A nanobody at the helix and strand of a bacterial periplasmic protein

A lysine projected from a helix of the target, a periplasmic protein from Pseudomonadota, offering a charged tip for polar partners and a hydrocarbon stem for nonpolar ones. The starting nanobody met this helix mainly through CDR1 and CDR2, while CDR3 paired backbone to backbone with a neighbouring strand. Structures and outcomes alike were computed by a model, not measured in an assay.

Target sequence: MNIRTAFALCAIALSAAAAAYAKEIKIDANNTPYSEADAQKLAATAVGMGVKEPISLNGGSGSITVSGSSATQCVFKVGNGGALQIQGLNCK

Starting nanobody: QVQLQESGGGLVQAGGSLRLSCAASRSDYRLFLVNWYRQPPGMQRELVATITDLGRTNYADSVKGRFTISRDRARNTVYLQMNSLKPEDTGVYYCNALLLLPGEGVAYDYWGQGTQVTVSS

Residues were numbered sequentially along each chain, not by an antibody convention. Each design was made from, and compared with, the best one so far, called the baseline.

The first design had serine in place of Gly105 and asparagine in place of Asp109, and its predicted binding was far weaker than the baseline's. The original CDR3 residues had formed backbone hydrogen bonds with target Cys91 and Gln87, respectively. Both replacements could in principle have kept those bonds, and no reliable bound structure emerged to explain the loss.

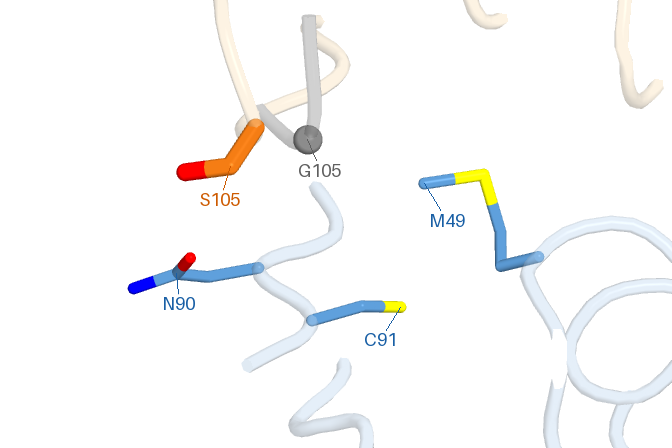
Serine in place of Gly105 near target Met49, Asn90 and Cys91, with the old side chain gray, the new one orange and target residues blue. Each close-up shows one of several predicted models, with close polar atoms joined by dashes; the discussion ignores those that don't recur across predictions.

With threonine in place of Leu33 and asparagine in place of Thr52, the nanobody was predicted to bind far less strongly. Leu33 in CDR1 had rested against target Lys41 and Ile86, and Thr52 in CDR2 against target Ala44. The variant could not be placed with confidence, possibly because both mutations removed nonpolar surface.

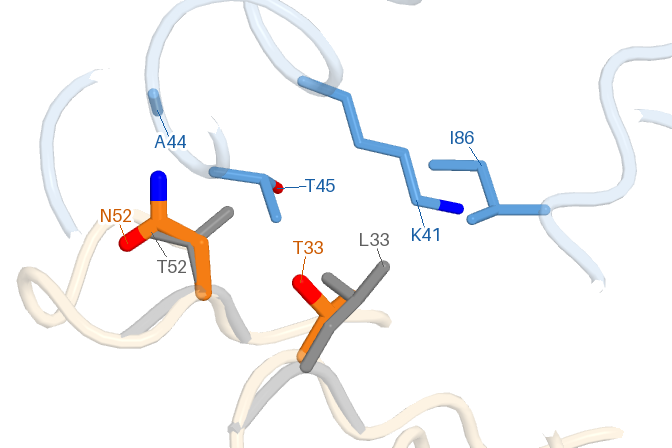
Threonine for Leu33 and asparagine for Thr52, overlaid on the earlier pose beside target Lys41, Ala44, Thr45 and Ile86.

The design with tryptophan in place of Phe32 and glycine in place of Tyr108 was a far weaker predicted binder. Phe32 in CDR1 had covered target Thr45, Gly48 and Met49, whereas Tyr108 had only grazed target Gln87 and Gly88. With no dependable pose, an oversized ring and a more flexible CDR3 were both plausible causes.

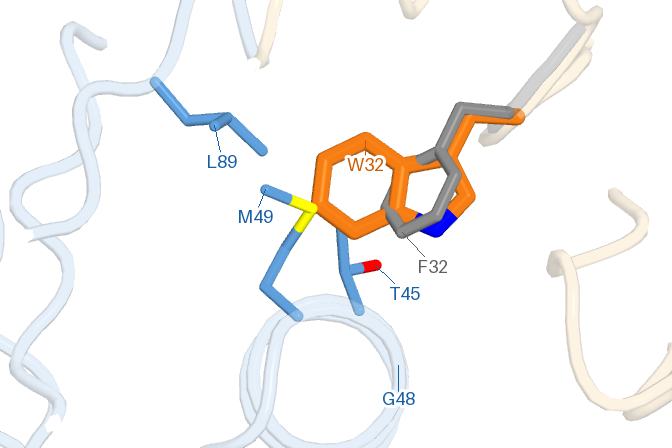
Tryptophan for Phe32, overlaid on the earlier pose beside target Thr45, Gly48, Met49 and Leu89.

Given aspartate in place of Asn35 and isoleucine in place of Leu100, the modelled hold loosened greatly. Asn35 in CDR1 had hydrogen-bonded to target Lys41, and Leu100 in CDR3 had touched target Met49. An acid near a lysine and an exchange of isomers looked chemically reasonable, and the uncertain structure left the result unexplained.

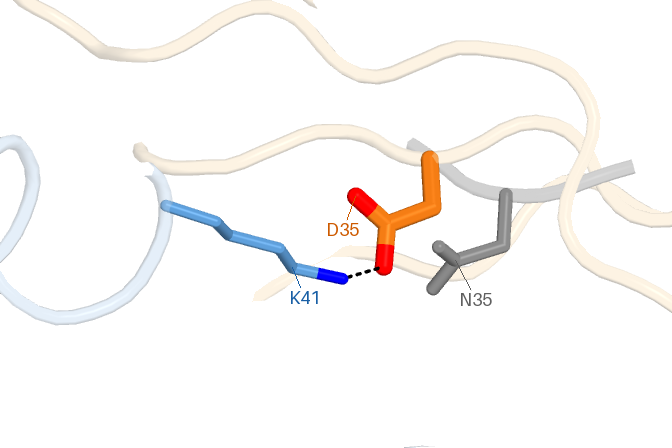
Aspartate for Asn35, beside target Lys41.

The prediction for tyrosine in place of Phe32 and isoleucine in place of Thr57 was much weaker binding. Thr57 in CDR2 had made no lasting contact, which directed suspicion toward the ring lying on the target helix. A hydroxyl there might have been costly to bury, although no trustworthy pose was available to confirm this.

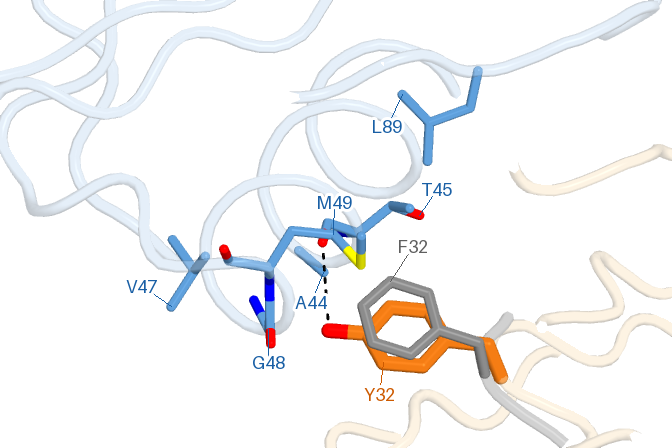
Tyrosine for Phe32, beside target Thr45, Gly48, Met49 and Leu89.

For alanine in place of Phe32 and valine in place of Glu104, computed binding was far weaker than the baseline's. Glu104 in CDR3 had merely brushed target Met49. The complex was poorly defined, but a methyl group seemed unlikely to cover the stretch of helix that the phenyl ring had spanned.

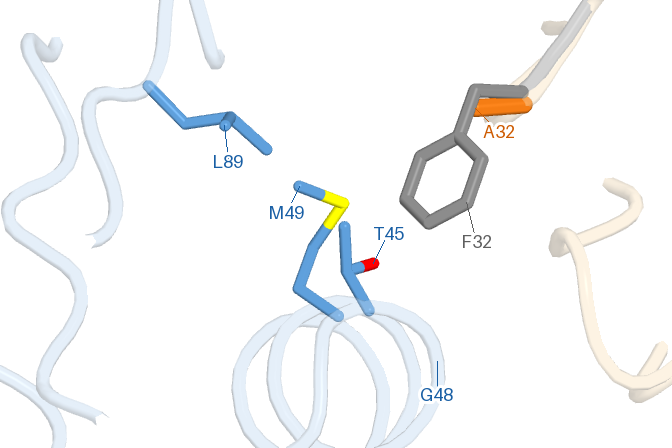
Alanine for Phe32, overlaid on the earlier pose beside target Thr45, Gly48, Met49 and Leu89.

With leucine in place of Arg56 and aspartate in place of Asn58, both in CDR2, the nanobody was predicted to bind far more strongly. Leu56 kept the arginine's contact with target Gln40 and added target Ala44. Where Asn58 had scarcely reached target Ala37, Asp58 lay against target Lys41 and formed a salt bridge with it. Together these gains apparently outweighed the like charge of nearby target Asp38 and the loss of binder Asn35's hydrogen bond to the lysine. Both mutations entered the baseline.

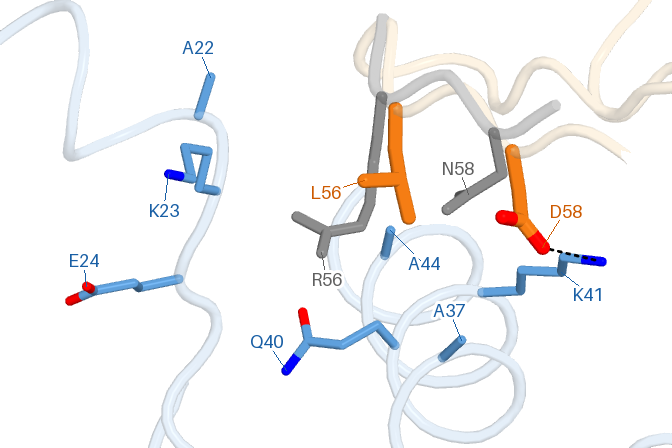
Leucine for Arg56 and aspartate for Asn58, with target residues including Ala37, Gln40, Lys41 and Ala44.

Set against this new baseline, the design with glycine in place of Phe32 and alanine in place of Asp58 was a weaker predicted binder. Neither small residue touched the target steadily, so the salt bridge disappeared along with the ring's packing, which had come to include target Leu89. The nanobody shifted, bringing its Leu33 and Thr52 against target Lys41 and its Leu54 against target Ile25, while its Thr50 lost a hydrogen bond to the lysine. The new contacts evidently did not compensate.

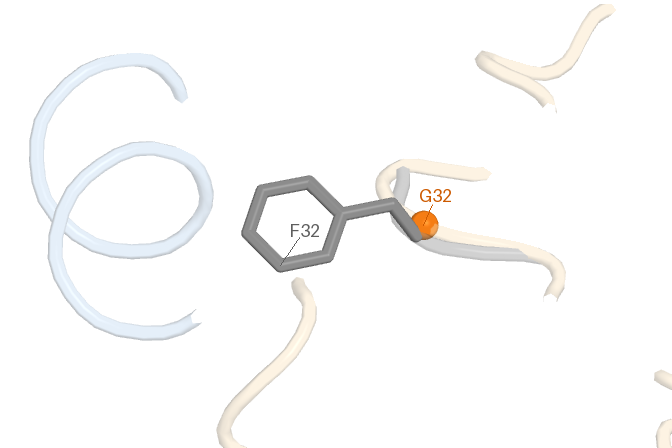
Glycine for Phe32, with the earlier binder overlaid on the new pose.

Given threonine in place of Asp58 and glycine in place of Asn96, the modelled hold loosened sharply. Threonine lacked the charge to pair with target Lys41. Asn96 had only skimmed target Ile86, but glycine there might have unsettled the base of CDR3. No convincing pose emerged to distinguish these effects.

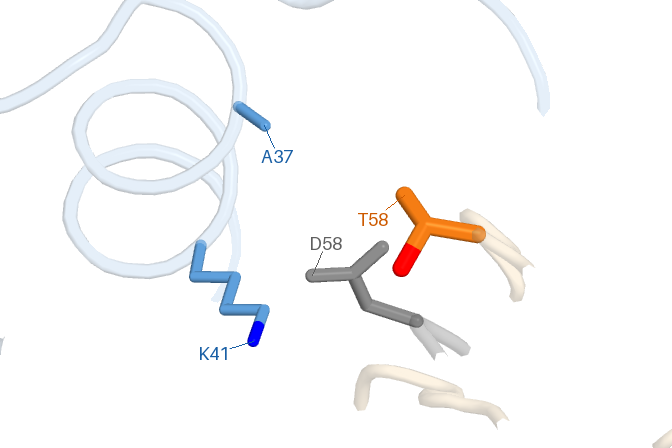
Threonine for Asp58, beside target Ala37 and Lys41.

Tyrosine in place of Phe32, together with arginine in place of Leu33, was expected to weaken binding greatly. The original neighbours had met largely nonpolar surface, including target Met49, Leu89 and Ile86. A hydroxyl and a positive charge probably suited it poorly, though the variant's placement was too uncertain to tell.

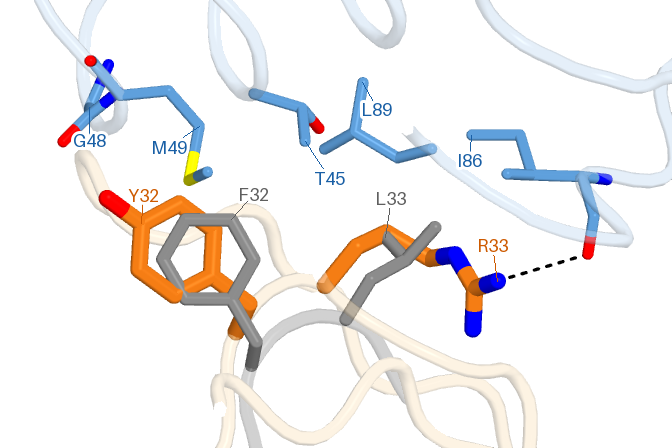
Tyrosine for Phe32 and arginine for Leu33, beside target Thr45, Gly48, Met49, Ile86 and Leu89.

The next design had glutamine in place of Leu56 and alanine in place of Gly105, and its predicted binding was weaker. Ala105 preserved the backbone bond to target Cys91. Gln56 traded packing against target Gln40 and Ala44 for hydrogen bonds to target Gln40 and the backbone of target Lys23, while binder Phe32, Leu54 and Leu98 each lost some packing. Hydrogen bonds, which compete with water, may have been a poor exchange for nonpolar contact.

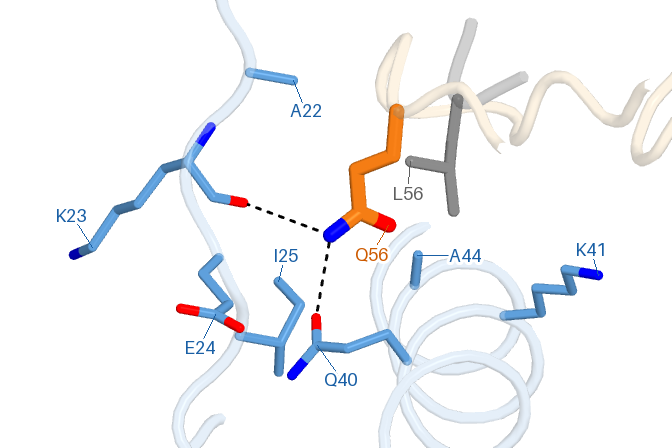
Glutamine for Leu56, with target residues including Lys23, Gln40, Lys41 and Ala44.

With tyrosine in place of Asp58 and phenylalanine in place of Ala107, the nanobody was computed to bind far less strongly. Ala107 had lain against target Leu89 and bonded to its backbone. The variant had no reliable pose; loss of the salt bridge to target Lys41 was a likely contributor, and the effect of the new rings remained unclear.

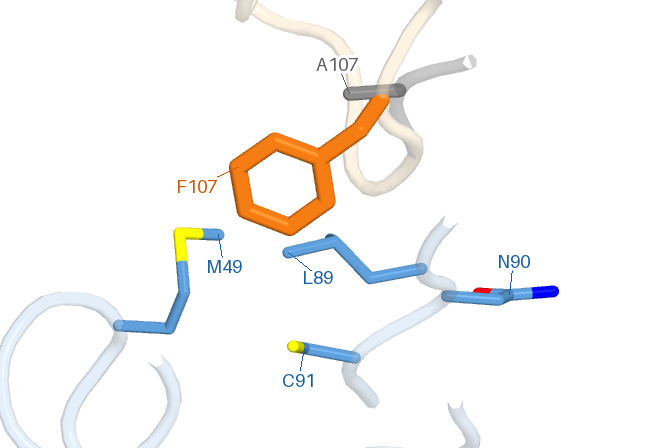
Phenylalanine for Ala107, overlaid on the earlier pose beside target Met49, Leu89, Asn90 and Cys91.

The design with isoleucine in place of Asp58 and tryptophan in place of Leu98 was a far weaker predicted binder. Leu98 in CDR3 had fitted against target Ile86, Gly88 and Leu89. An indole may have crowded that surface, but the lysine's charged partner was also gone, and the complex could not be modelled confidently.

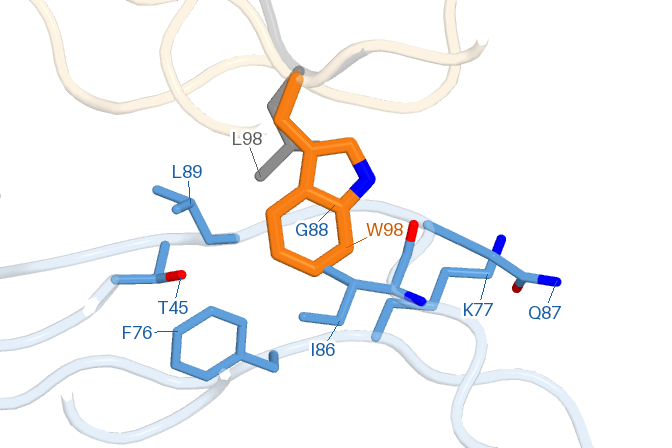
Tryptophan for Leu98, overlaid on the earlier pose with target residues including Ile86, Gly88 and Leu89.

Given valine in place of Thr52 and arginine in place of Gly105, the modelled hold tightened. Valine, shaped like threonine but with a methyl for the hydroxyl, kept contact with target Ala44 and added target Thr45. Arg105 retained the backbone pairing with target Cys91, lay against target Met49 and Cys91, and hydrogen-bonded to the backbone of both. Binder Leu56 also reached target Lys41. Closer packing on the helix and arginine's long reach could each have helped, and both mutations were carried into the baseline.

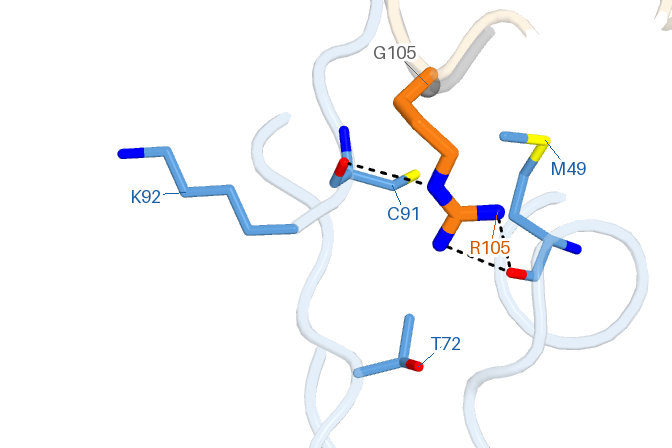
Arginine for Gly105, beside target Met49, Thr72, Cys91 and Lys92.

The prediction for threonine in place of Val106 and serine in place of Asp109 was essentially unchanged binding. Thr106 hydrogen-bonded to target Asn90, where valine had simply packed. Ser109 kept the contacts with target Gln87 and added a bond to the backbone of target Ile86. Binder Phe32 and Ala107 lost touch with target Leu89, perhaps cancelling any gain, and the baseline stayed as it was.

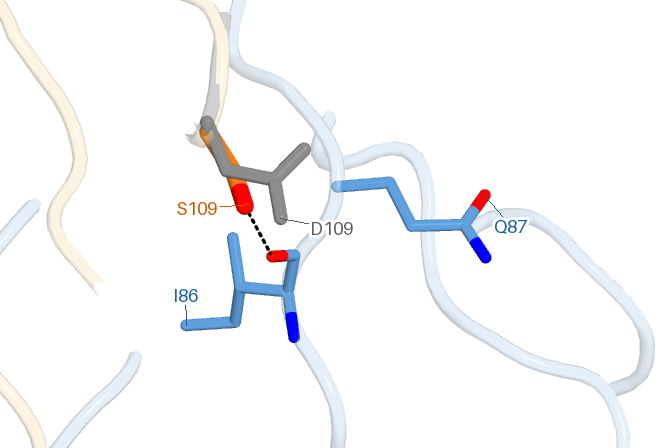
Serine for Asp109, beside target Ile86 and Gln87.

For methionine in place of Leu33 and glutamine in place of Val52, computed binding was far weaker than the baseline's. Met33 still touched target Ile86, and Gln52 kept target Ala44 while hydrogen-bonding to target Thr45 and the backbone of target Lys41. However, binder Thr50 lost both its bond and its packing with that lysine, and binder Phe32 lost target Leu89. The longer side chains may have disturbed their neighbours' fit.

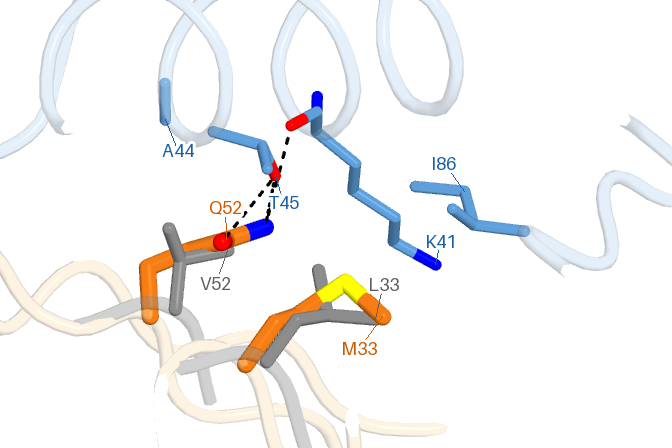
Glutamine for Val52 and methionine for Leu33, beside target Lys41, Ala44, Thr45 and Ile86.

With leucine in place of both Val106 and Ala107, the nanobody was predicted to bind about as strongly as before. Leu106 still met target Asn90, and Leu107 kept the backbone bond to target Leu89 but no longer packed against it. Binder Phe32, Asp58 and Arg105 also shed some packing. The tolerance suggested that this stretch relied mainly on its backbone, and neither mutation was kept.

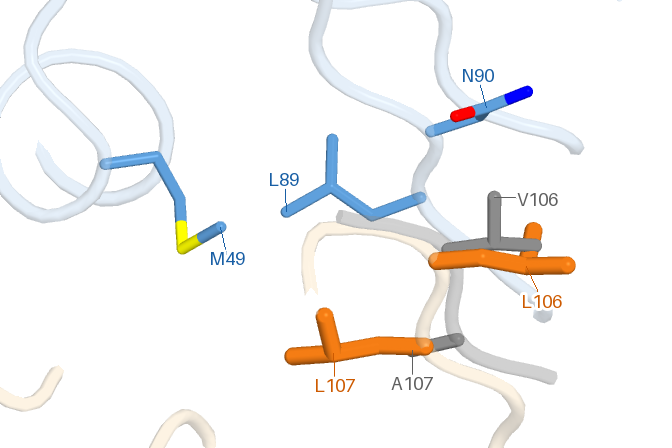
Leucines for Val106 and Ala107, beside target Met49, Leu89 and Asn90.

The design with arginine in place of Leu100 and asparagine in place of Asp109 was a weaker predicted binder. Arg100 remained against target Met49, and Asn109 held target Gln87 while gaining packing and a hydrogen bond at target Ile86. Elsewhere, binder Leu33 lost target Ile86, and binder Phe32 and Leu98 lost target Leu89. This erosion of nonpolar contact offered a likely explanation, though it could not be assigned to either mutation.

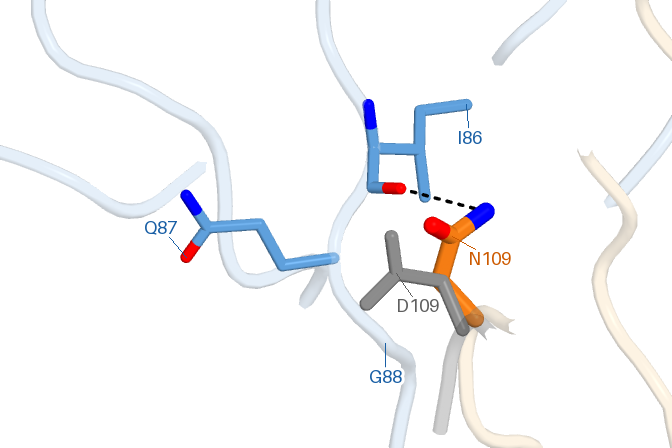
Asparagine for Asp109, beside target Ile86, Gln87 and Gly88.

Given phenylalanine in place of Val52 and threonine in place of Leu98, the modelled hold loosened greatly. No credible bound arrangement was found. The ring may have been too large for valine's seat on target Ala44 and Thr45, and threonine too short and polar to replace leucine against target Ile86, Gly88 and Leu89.

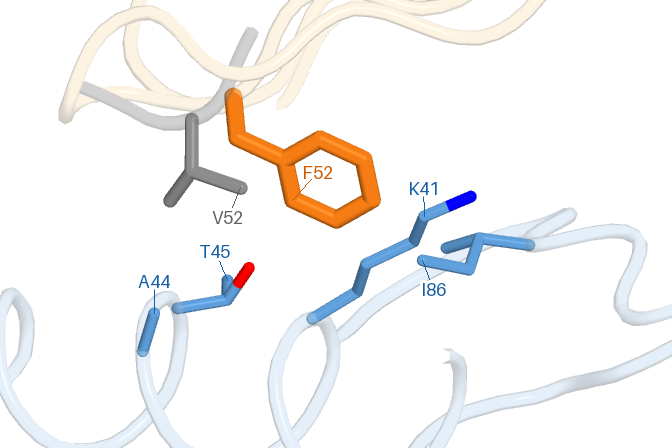
Phenylalanine for Val52, beside target Lys41, Ala44, Thr45 and Ile86.

The best design overall carried valine in place of Thr52, leucine in place of Arg56, aspartate in place of Asn58 and arginine in place of Gly105. Its interface was modelled with confidence, and its predicted binding was far stronger than that of the starting nanobody.

Final nanobody: QVQLQESGGGLVQAGGSLRLSCAASRSDYRLFLVNWYRQPPGMQRELVATIVDLGLTDYADSVKGRFTISRDRARNTVYLQMNSLKPEDTGVYYCNALLLLPGERVAYDYWGQGTQVTVSS

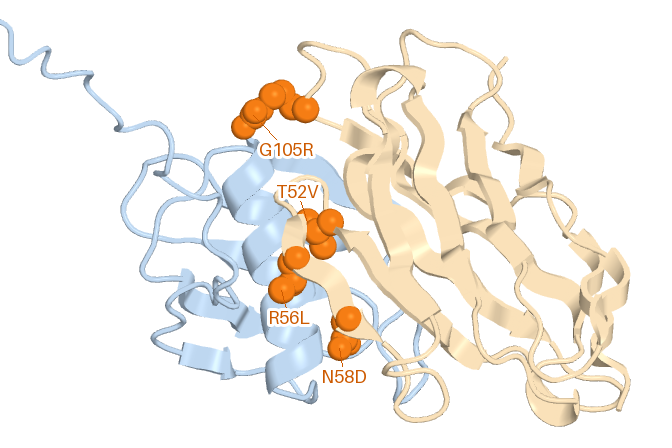
The whole final complex, with the target pale blue, the binder pale orange and the side chains that differ from the start as orange spheres.

Along the helix, the predictions favored a binder that surrounded target Lys41, with an acid at position 58, a hydrogen bond from Thr50 and a leucine at 56. They also favored compact valine at 52, which joined binder Leu54 and Leu56 around target Ala44. Between helix and strand, they favored keeping binder Phe32, Leu33, Leu98 and Leu100 over the nonpolar patch of target Met49, Ile86 and Leu89. Along the strand, the preferred binder paired its backbone at 105, 107 and 109 with target Cys91, Leu89 and Gln87, with arginine at 105 and some latitude in the side chains at 106, 107 and 109.

Predicted binding fell in every design that replaced Phe32, Asp58 or the leucines at 33, 98 and 100, or that placed an amide at 52, 56 or 109 or a ring at 52. Because mutations always came in pairs, these were inferences about individual positions. Taken together, the predictions favored preserving the salt bridge and close nonpolar packing, and disfavored giving up that packing for extra hydrogen bonds.